# Shaping a nanobody against an ImmA/IrrE metallo-endopeptidase

The target is an ImmA/IrrE family metallo-endopeptidase from Eubacteriales, or possibly one domain of it. The site is a mostly helical surface edged by loops, and the binder is a 125-residue nanobody.

Target sequence: MNSDVTIIQSRFHYTEKAYVPNTSNIVVIIDELIKLMEPYFHKQAPTFRLINDIRFEHPETASTYDKIHICCMDTSWSQIAYQFSHEFCHLLIGNPVPQKMRWFEESICELSSLFFMEQLAIVWAKSGILGHPEYAGSFISYCDNRMNSVSNLQNLLDVSDPSSNIWVHAVSECYDRNFNLQIAKLLLPIFRKYPALWETVPLLSRLPEDERSLTRYLSYWSILSGESFRQPFVELAETLHCSI

Starting nanobody: QVQLVESGGGSVQAGGSLRLSCAASGYTLGTYYVGWFRQAPGKEREGVAALFLSIGRIYYADSVKGRFTVSLDNAKNTVYLQMNSLKPEDTALYYCAALKDDGGGGGNPDELYYWGQGTQVTVSA

Predicted structure:
Amino acid sequence: MNSDVTIIQSRFHYTEKAYVPNTSNIVVIIDELIKLMEPYFHKQAPTFRLINDIRFEHPETASTYDKIHICCMDTSWSQIAYQFSHEFCHLLIGNPVPQKMRWFEESICELSSLFFMEQLAIVWAKSGILGHPEYAGSFISYCDNRMNSVSNLQNLLDVSDPSSNIWVHAVSECYDRNFNLQIAKLLLPIFRKYPALWETVPLLSRLPEDERSLTRYLSYWSILSGESFRQPFVELAETLHCSI
Amino acid sequence: QVQLVESGGGSVQAGGSLRLSCAASGYTLGTYYVGWFRQAPGKEREGVAALFLSIGRIYYADSVKGRFTVSLDNAKNTVYLQMNSLKPEDTALYYCAALKDDGGGGGNPDELYYWGQGTQVTVSA
Repeated sequence: MNSDVTIIQSRFHYTEKAYVPNTSNIVVIIDELIKLMEPYFHKQAPTFRLINDIRFEHPETASTYDKIHICCMDTSWSQIAYQFSHEFCHLLIGNPVPQKMRWFEESICELSSLFFMEQLAIVWAKSGILGHPEYAGSFISYCDNRMNSVSNLQNLLDVSDPSSNIWVHAVSECYDRNFNLQIAKLLLPIFRKYPALWETVPLLSRLPEDERSLTRYLSYWSILSGESFRQPFVELAETLHCSI
Repeated sequence: QVQLVESGGGSVQAGGSLRLSCAASGYTLGTYYVGWFRQAPGKEREGVAALFLSIGRIYYADSVKGRFTVSLDNAKNTVYLQMNSLKPEDTALYYCAALKDDGGGGGNPDELYYWGQGTQVTVSA
């Protein structure tokens, strides 16, 4: 019999839909990631439900922005961190992003996994969370394996051209995880250099629906973020072959 | 077969120095992750230094920062921990660990790393 296990936390209500031996491992990792991520976004998510079921085909954030699904074993700490960081980024954005930029939201959420697992590794090395300070290395290696699984987008950065096959693909296939990861790899150095950019990410939901190009979307995002972000946005745009 | 062998431990007076070595066979240390760890009697194992080789970063625990230095000699397949200005609080069994080639894919944490047997460091007042 598969009885649900429920754990009530101040930030989330955890439900385990399939038996895993040690649900507390999952909860500890989630707590650490919330503590790491929210300060960068300058935002506190509302209380949410977190549902783990290894039988799910993929993780997701509900369109109501109050529920996250993950699909991990309790011993797969890197997978837990990777899936939750991605989905929690959607939750921290907290509102729909314009249709033409949903691929970009997905790419930023992939980037969230890469960036915050690096930060988690540093915290983990200091504190010996769950009695395994050495696991810090596994968070980094997991991200390396993910990034090495896809090619670099050096010769295919026509995403700035709205008539290009790449732009058309991005807009119509926003859940192409390989493409989203390729974009995340390009952006990772920029977010490492300017980590304050994370606080601007929720503003993606305030972009206009009907802009004609990525360059226009990035210009609006920069304006919404304010003058102190101008230089980071210039460099971000240049990485994507956009001049703003 | 992969082996990690620590050496260079011993007894030293406070303020002294020691250099620990972790030599690997059957595994190339310069690829992924190598860490130095220590465990004092009655305490939990703690991280001392971590080499995140794929991202080119070295991390030190706050308690040893500025006093300990880690280095890697690829030709000898050996990682070193230079310990200066030693304190009695540094007394512990020191271990190295290296991440297995597929240790980032998940699974039981006890099975993801190669560990050495450790070398004892004793610092007298």

All structures and binding outcomes here come from computation, not experiment. Nanobody residues are numbered sequentially, without an antibody numbering scheme. Each design adds one mutation to the incumbent, the best design so far.

## CDR3 and CDR1

Binder Gly107, in CDR3, only grazes target Thr75 and Ser76. Does Gly107 to Arg reduce the predicted affinity?

Result: No, it leaves it about as is, and the incumbent stays. The arginine merely brushes target Thr75, so its long side chain seems to find no useful partner.

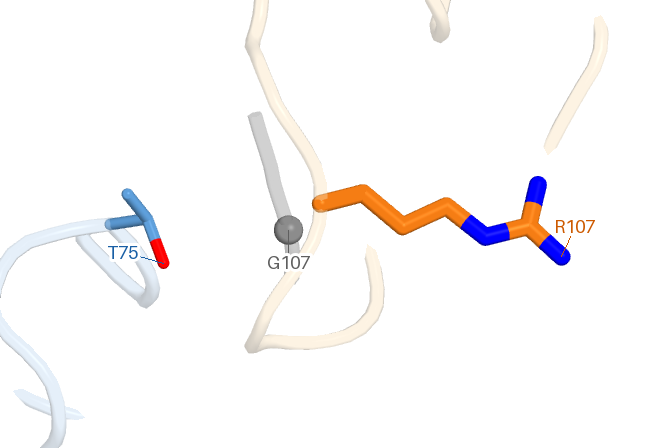
Gly107 to Arg beside target Thr75, with the old side chain in gray, the new one in orange and the target in blue. Only one of the repeated predictions is pictured each time, with dashes for its possible hydrogen bonds; the text follows the consensus of the predictions, so the two can differ.

Binder Leu112, in CDR3, rests against target Tyr135. Is the Leu112 to Phe variant predicted to bind less or more avidly than the incumbent?

Result: Less avidly. The phenylalanine keeps no stable contact, and binder Asp110 now lies near the like-charged target Glu134. The rigid ring may fit poorly where the branched leucine sat.

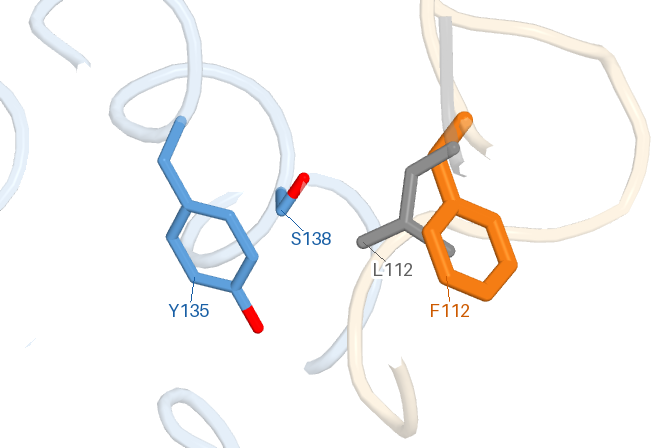
Leu112 to Phe, with target Tyr135 and Ser138.

Binder Gly106, in CDR3, lightly touches target Ser76 and Tyr135. What does Gly106 to Leu do to binding?

Result: It improves predicted binding and is carried forward. Leucine packs against target Gln79, probably covering surface that glycine, with no side chain, cannot reach.

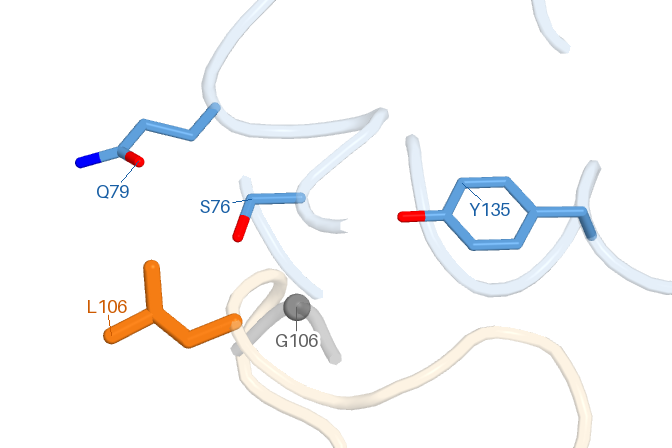
Gly106 to Leu, with target Ser76, Gln79 and Tyr135.

Binder Tyr32, in CDR1, has no lasting contact with the target. Would Tyr32 to Lys hurt the binder's grip?

Result: No, it is expected to improve it, and this design becomes the incumbent. Lysine just reaches target Ser141, while the backbone of binder Gly103 regains a hydrogen bond to target Ser138 seen in the starting design. The benefit may be indirect, since lysine's own contact explains little.

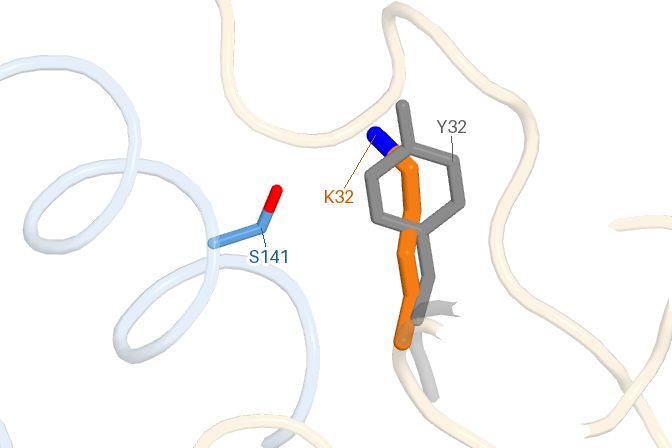
Tyr32 to Lys, with target Ser141.

## The flanks of CDR2

Binder Tyr59 lies against target Ile122. Does Tyr59 to Trp leave the target bound more firmly?

Result: No, less firmly, by prediction. Tryptophan packs against target Ile122, Ala125 and Lys126, but binder Leu106 loses its backbone hydrogen bond to target Ser76. The larger ring may shift the binder at the expense of CDR3.

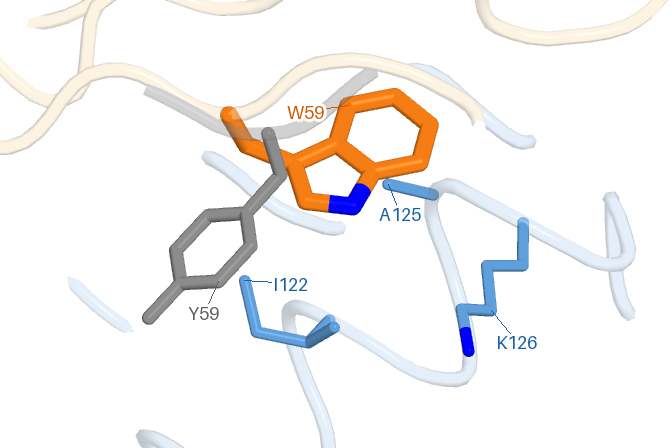
Tyr59 to Trp, with target Ile122, Ala125 and Lys126.

Binder Ala50 makes only glancing contact with target Ala125. What does Ala50 to Met do to the interaction?

Result: It loosens the modelled interaction. Methionine reaches target Ala125 and Pro133, yet binder Phe52 leaves target Ala121 and binder Gly103 loses its bond to target Ser138. Added bulk here plausibly displaces existing contacts.

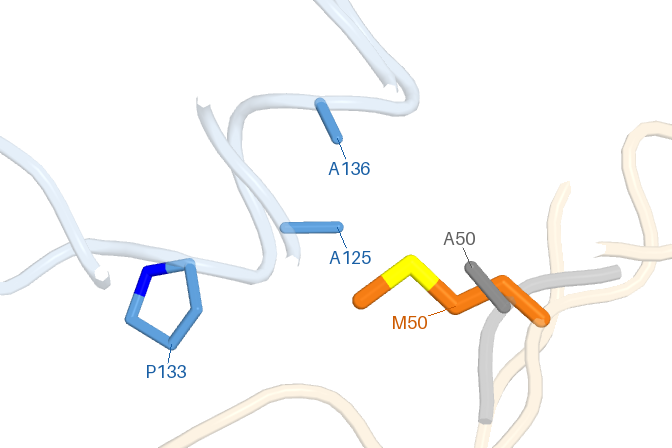
Ala50 to Met, with target Ala125, Pro133 and Ala136.

## The base of CDR3

Binder Tyr113 packs against target Glu134 and Tyr135. It also hydrogen-bonds to the target backbone at Glu134, Gly137 and Ser138, and to the Ser138 side chain. Does Tyr113 to Lys reduce affinity?

Result: Yes, predicted affinity falls sharply. The complex cannot be modelled reliably, so no new contacts can be described. A flexible, charged chain is probably a poor substitute for the ring.

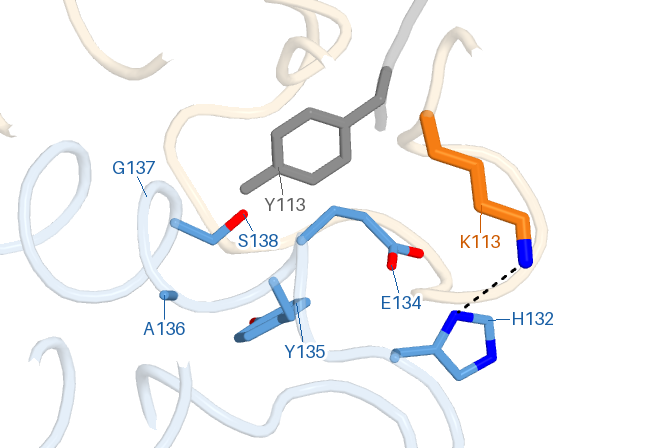
Tyr113 to Lys, with target His132 and Glu134 through Ser138.

Valine is a compact, nonpolar alternative to that same tyrosine on target Glu134 and Tyr135. Does the Tyr113 to Val variant bind less or more avidly than the incumbent?

Result: Far less avidly, in the prediction. Valine keeps only the packing on target Glu134. Binder Leu106 also loses target Ser76 and Gln79, and binder Pro109 loses target Tyr135, suggesting that the ring helps seat much of CDR3.

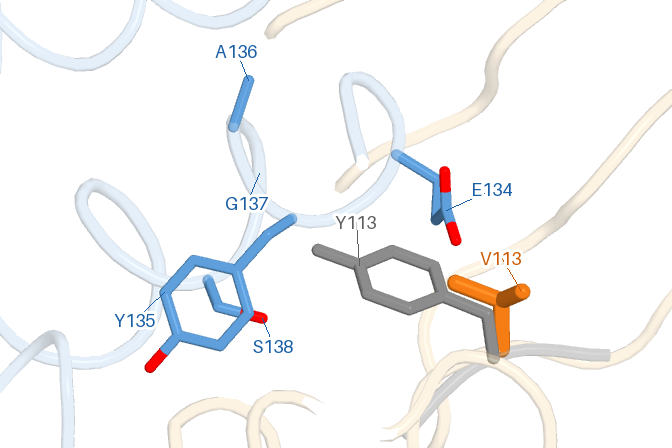
Tyr113 to Val, with target Glu134 through Ser138.

## The tip of CDR2

Binder Ser54 hydrogen-bonds to target Asp144. How does Ser54 to Leu affect binding?

Result: It improves computed binding and joins Leu106 and Lys32 in the incumbent. Leucine trades the hydrogen bond for packing against target Ile140, Ser141 and Asp144, while binder Phe52 and Arg57 settle onto target Ile122. Covering this helical surface is probably worth more than a polar bond that water could also supply.

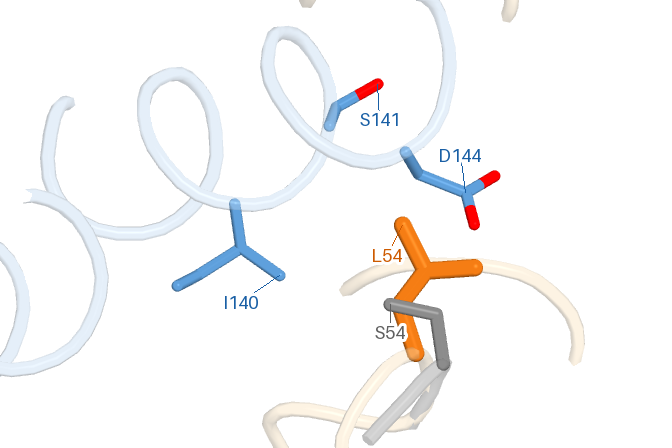
Ser54 to Leu, with target Ile140, Ser141 and Asp144.

Binder Leu54 now sits on target Ile140, Ser141 and Asp144. Would Leu54 to Met hurt the grip?

Result: Yes, it is predicted to weaken binding. Methionine meets the same residues, so the contacts do not explain the loss. Its more flexible chain may cost more to hold in place.

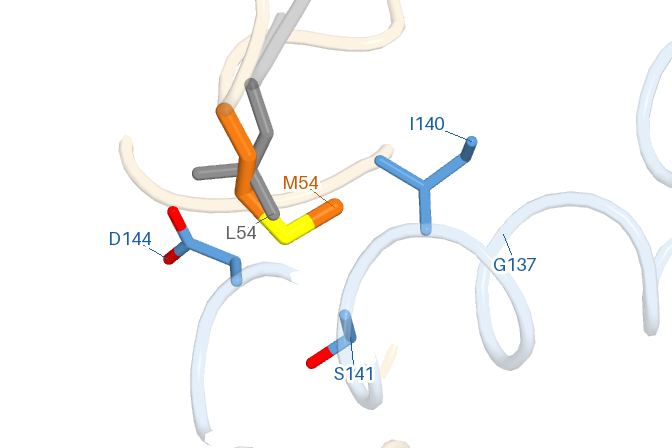
Leu54 to Met, with target Gly137, Ile140, Ser141 and Asp144.

## Ring side chains in CDR3 and CDR2

Binder Pro109, in CDR3, nestles against target Thr75, Trp77 and Tyr135. Does Pro109 to Arg leave the target held more firmly?

Result: No, much less firmly, as modelled. Arginine still meets target Trp77 and Tyr135 but not Thr75, and the CDR2 contacts rearrange. Proline's compact ring likely suits this aromatic patch while also restraining the loop.

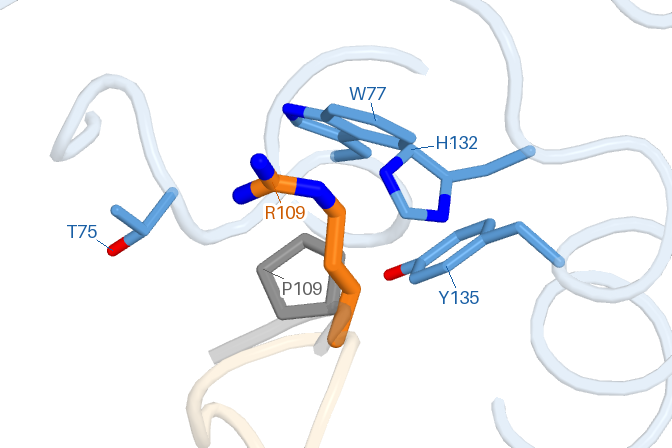
Pro109 to Arg, with target Thr75, Trp77, His132 and Tyr135.

Binder Tyr113 both packs and hydrogen-bonds along the target stretch from Glu134 to Ser138. What does Tyr113 to Phe, which removes the hydroxyl, do to the interaction?

Result: Nothing notable; the predicted interaction holds, and the incumbent keeps tyrosine. Phenylalanine loses the hydrogen bonds but still packs against target Glu134 and Tyr135. Set beside lysine and valine, this suggests that the aromatic ring is what matters.

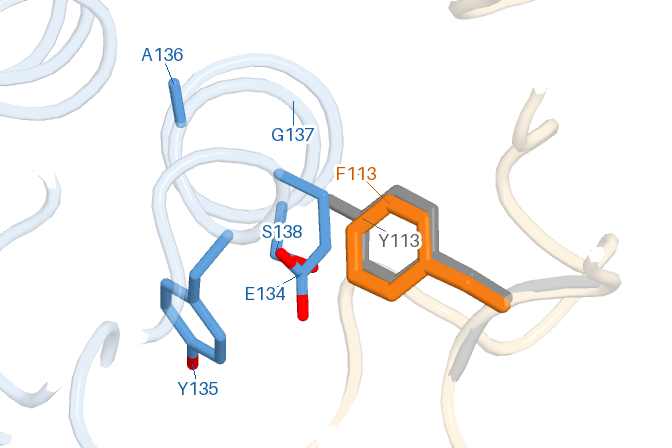
Tyr113 to Phe, with target Glu134 through Ser138.

Binder Pro109 presents an uncharged ring to target Thr75, Trp77 and Tyr135. Does Pro109 to Asp reduce affinity?

Result: Yes, it greatly reduces predicted affinity. Aspartate holds no persistent target contact, and binder Gly103 loses its bond to target Ser138. Burying a carboxylate against aromatic rings is probably costly, on top of losing proline's shape.

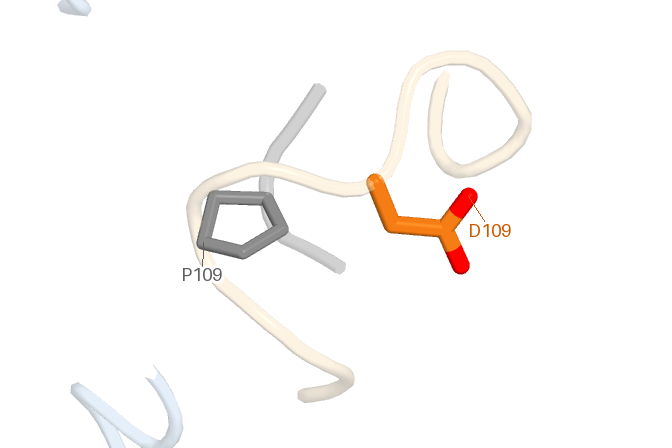
Pro109 to Asp, with the old binder laid onto the new pose and no target residue near enough to draw.

Leucine would keep binder position 109 nonpolar where proline meets target Thr75, Trp77 and Tyr135. Does the Pro109 to Leu variant bind less or more avidly than the incumbent?

Result: Far less avidly, by computation. Leucine packs against target Trp77, His132 and Tyr135, but hydrogen bonds from binder Leu106 to target Ser76 and from binder Asp110 to target His132 disappear. Positive, negative and nonpolar replacements all fare badly, which points to proline's geometry.

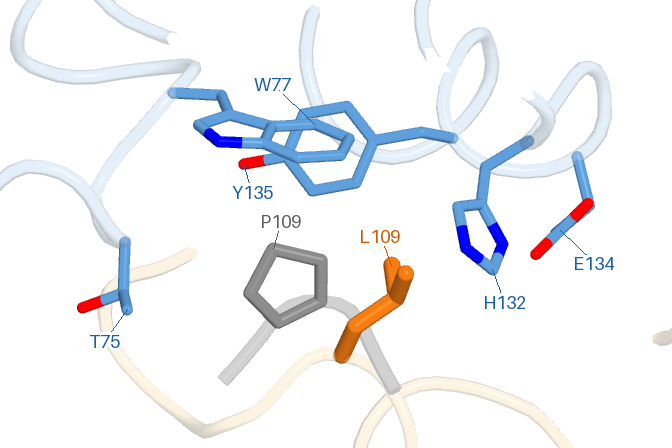
Pro109 to Leu, with target Thr75, Trp77, His132, Glu134 and Tyr135.

In the incumbent, binder Tyr59 of CDR2 now rests on target Ala125 and Lys126. What does Tyr59 to Leu mean for binding?

Result: Little or no predicted effect, so tyrosine stays. Leucine packs against target Ile122 instead, and binder Phe52 moves from that residue to target Ala121. The position seems to accept a smaller side chain more readily than the bulkier tryptophan.

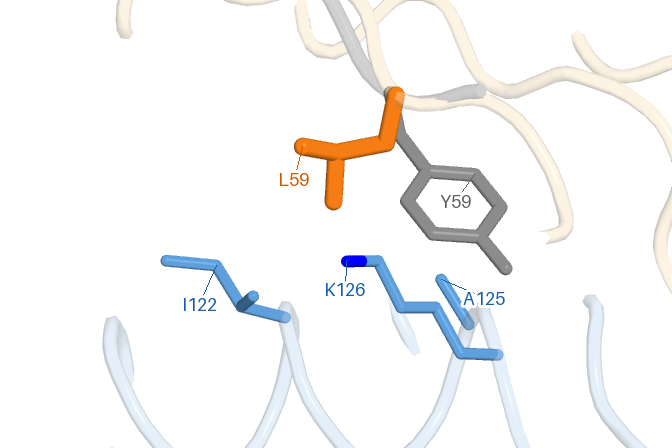
Tyr59 to Leu, with target Ile122, Ala125 and Lys126.

## The whole interface

The best design combines Gly106 to Leu, Tyr32 to Lys and Ser54 to Leu. It is predicted to bind far better than the starting nanobody, and its interface is modelled with confidence.

Final nanobody: QVQLVESGGGSVQAGGSLRLSCAASGYTLGTKYVGWFRQAPGKEREGVAALFLLIGRIYYADSVKGRFTVSLDNAKNTVYLQMNSLKPEDTALYYCAALKDDGGGLGNPDELYYWGQGTQVTVSA

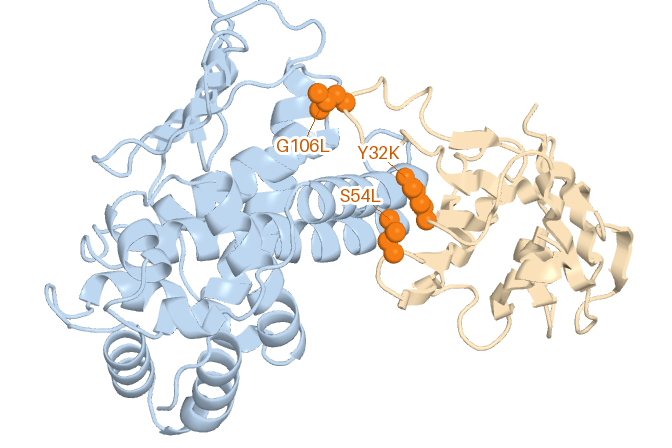
The final complex, with the target in pale blue, the binder in pale orange and the mutated side chains as orange spheres.

The predictions favor a binder whose CDR3 is anchored around target Trp77, Glu134 and Tyr135. That calls for proline at binder position 109, an aromatic ring at 113, with or without the hydroxyl, and leucine rather than phenylalanine at 112. They also favor leucine at binder position 106, against target Gln79, and at 54, against target Ile140, Ser141 and Asp144. Lysine is preferred to tyrosine at binder position 32, for less clear reasons.

The binder changes to avoid, by these predictions, are above all replacing Pro109 or removing the ring at 113, and then methionine at 50 or 54 and tryptophan at 59. Extra bulk at 50 and 59 makes new local contacts but appears to cost more elsewhere in the interface.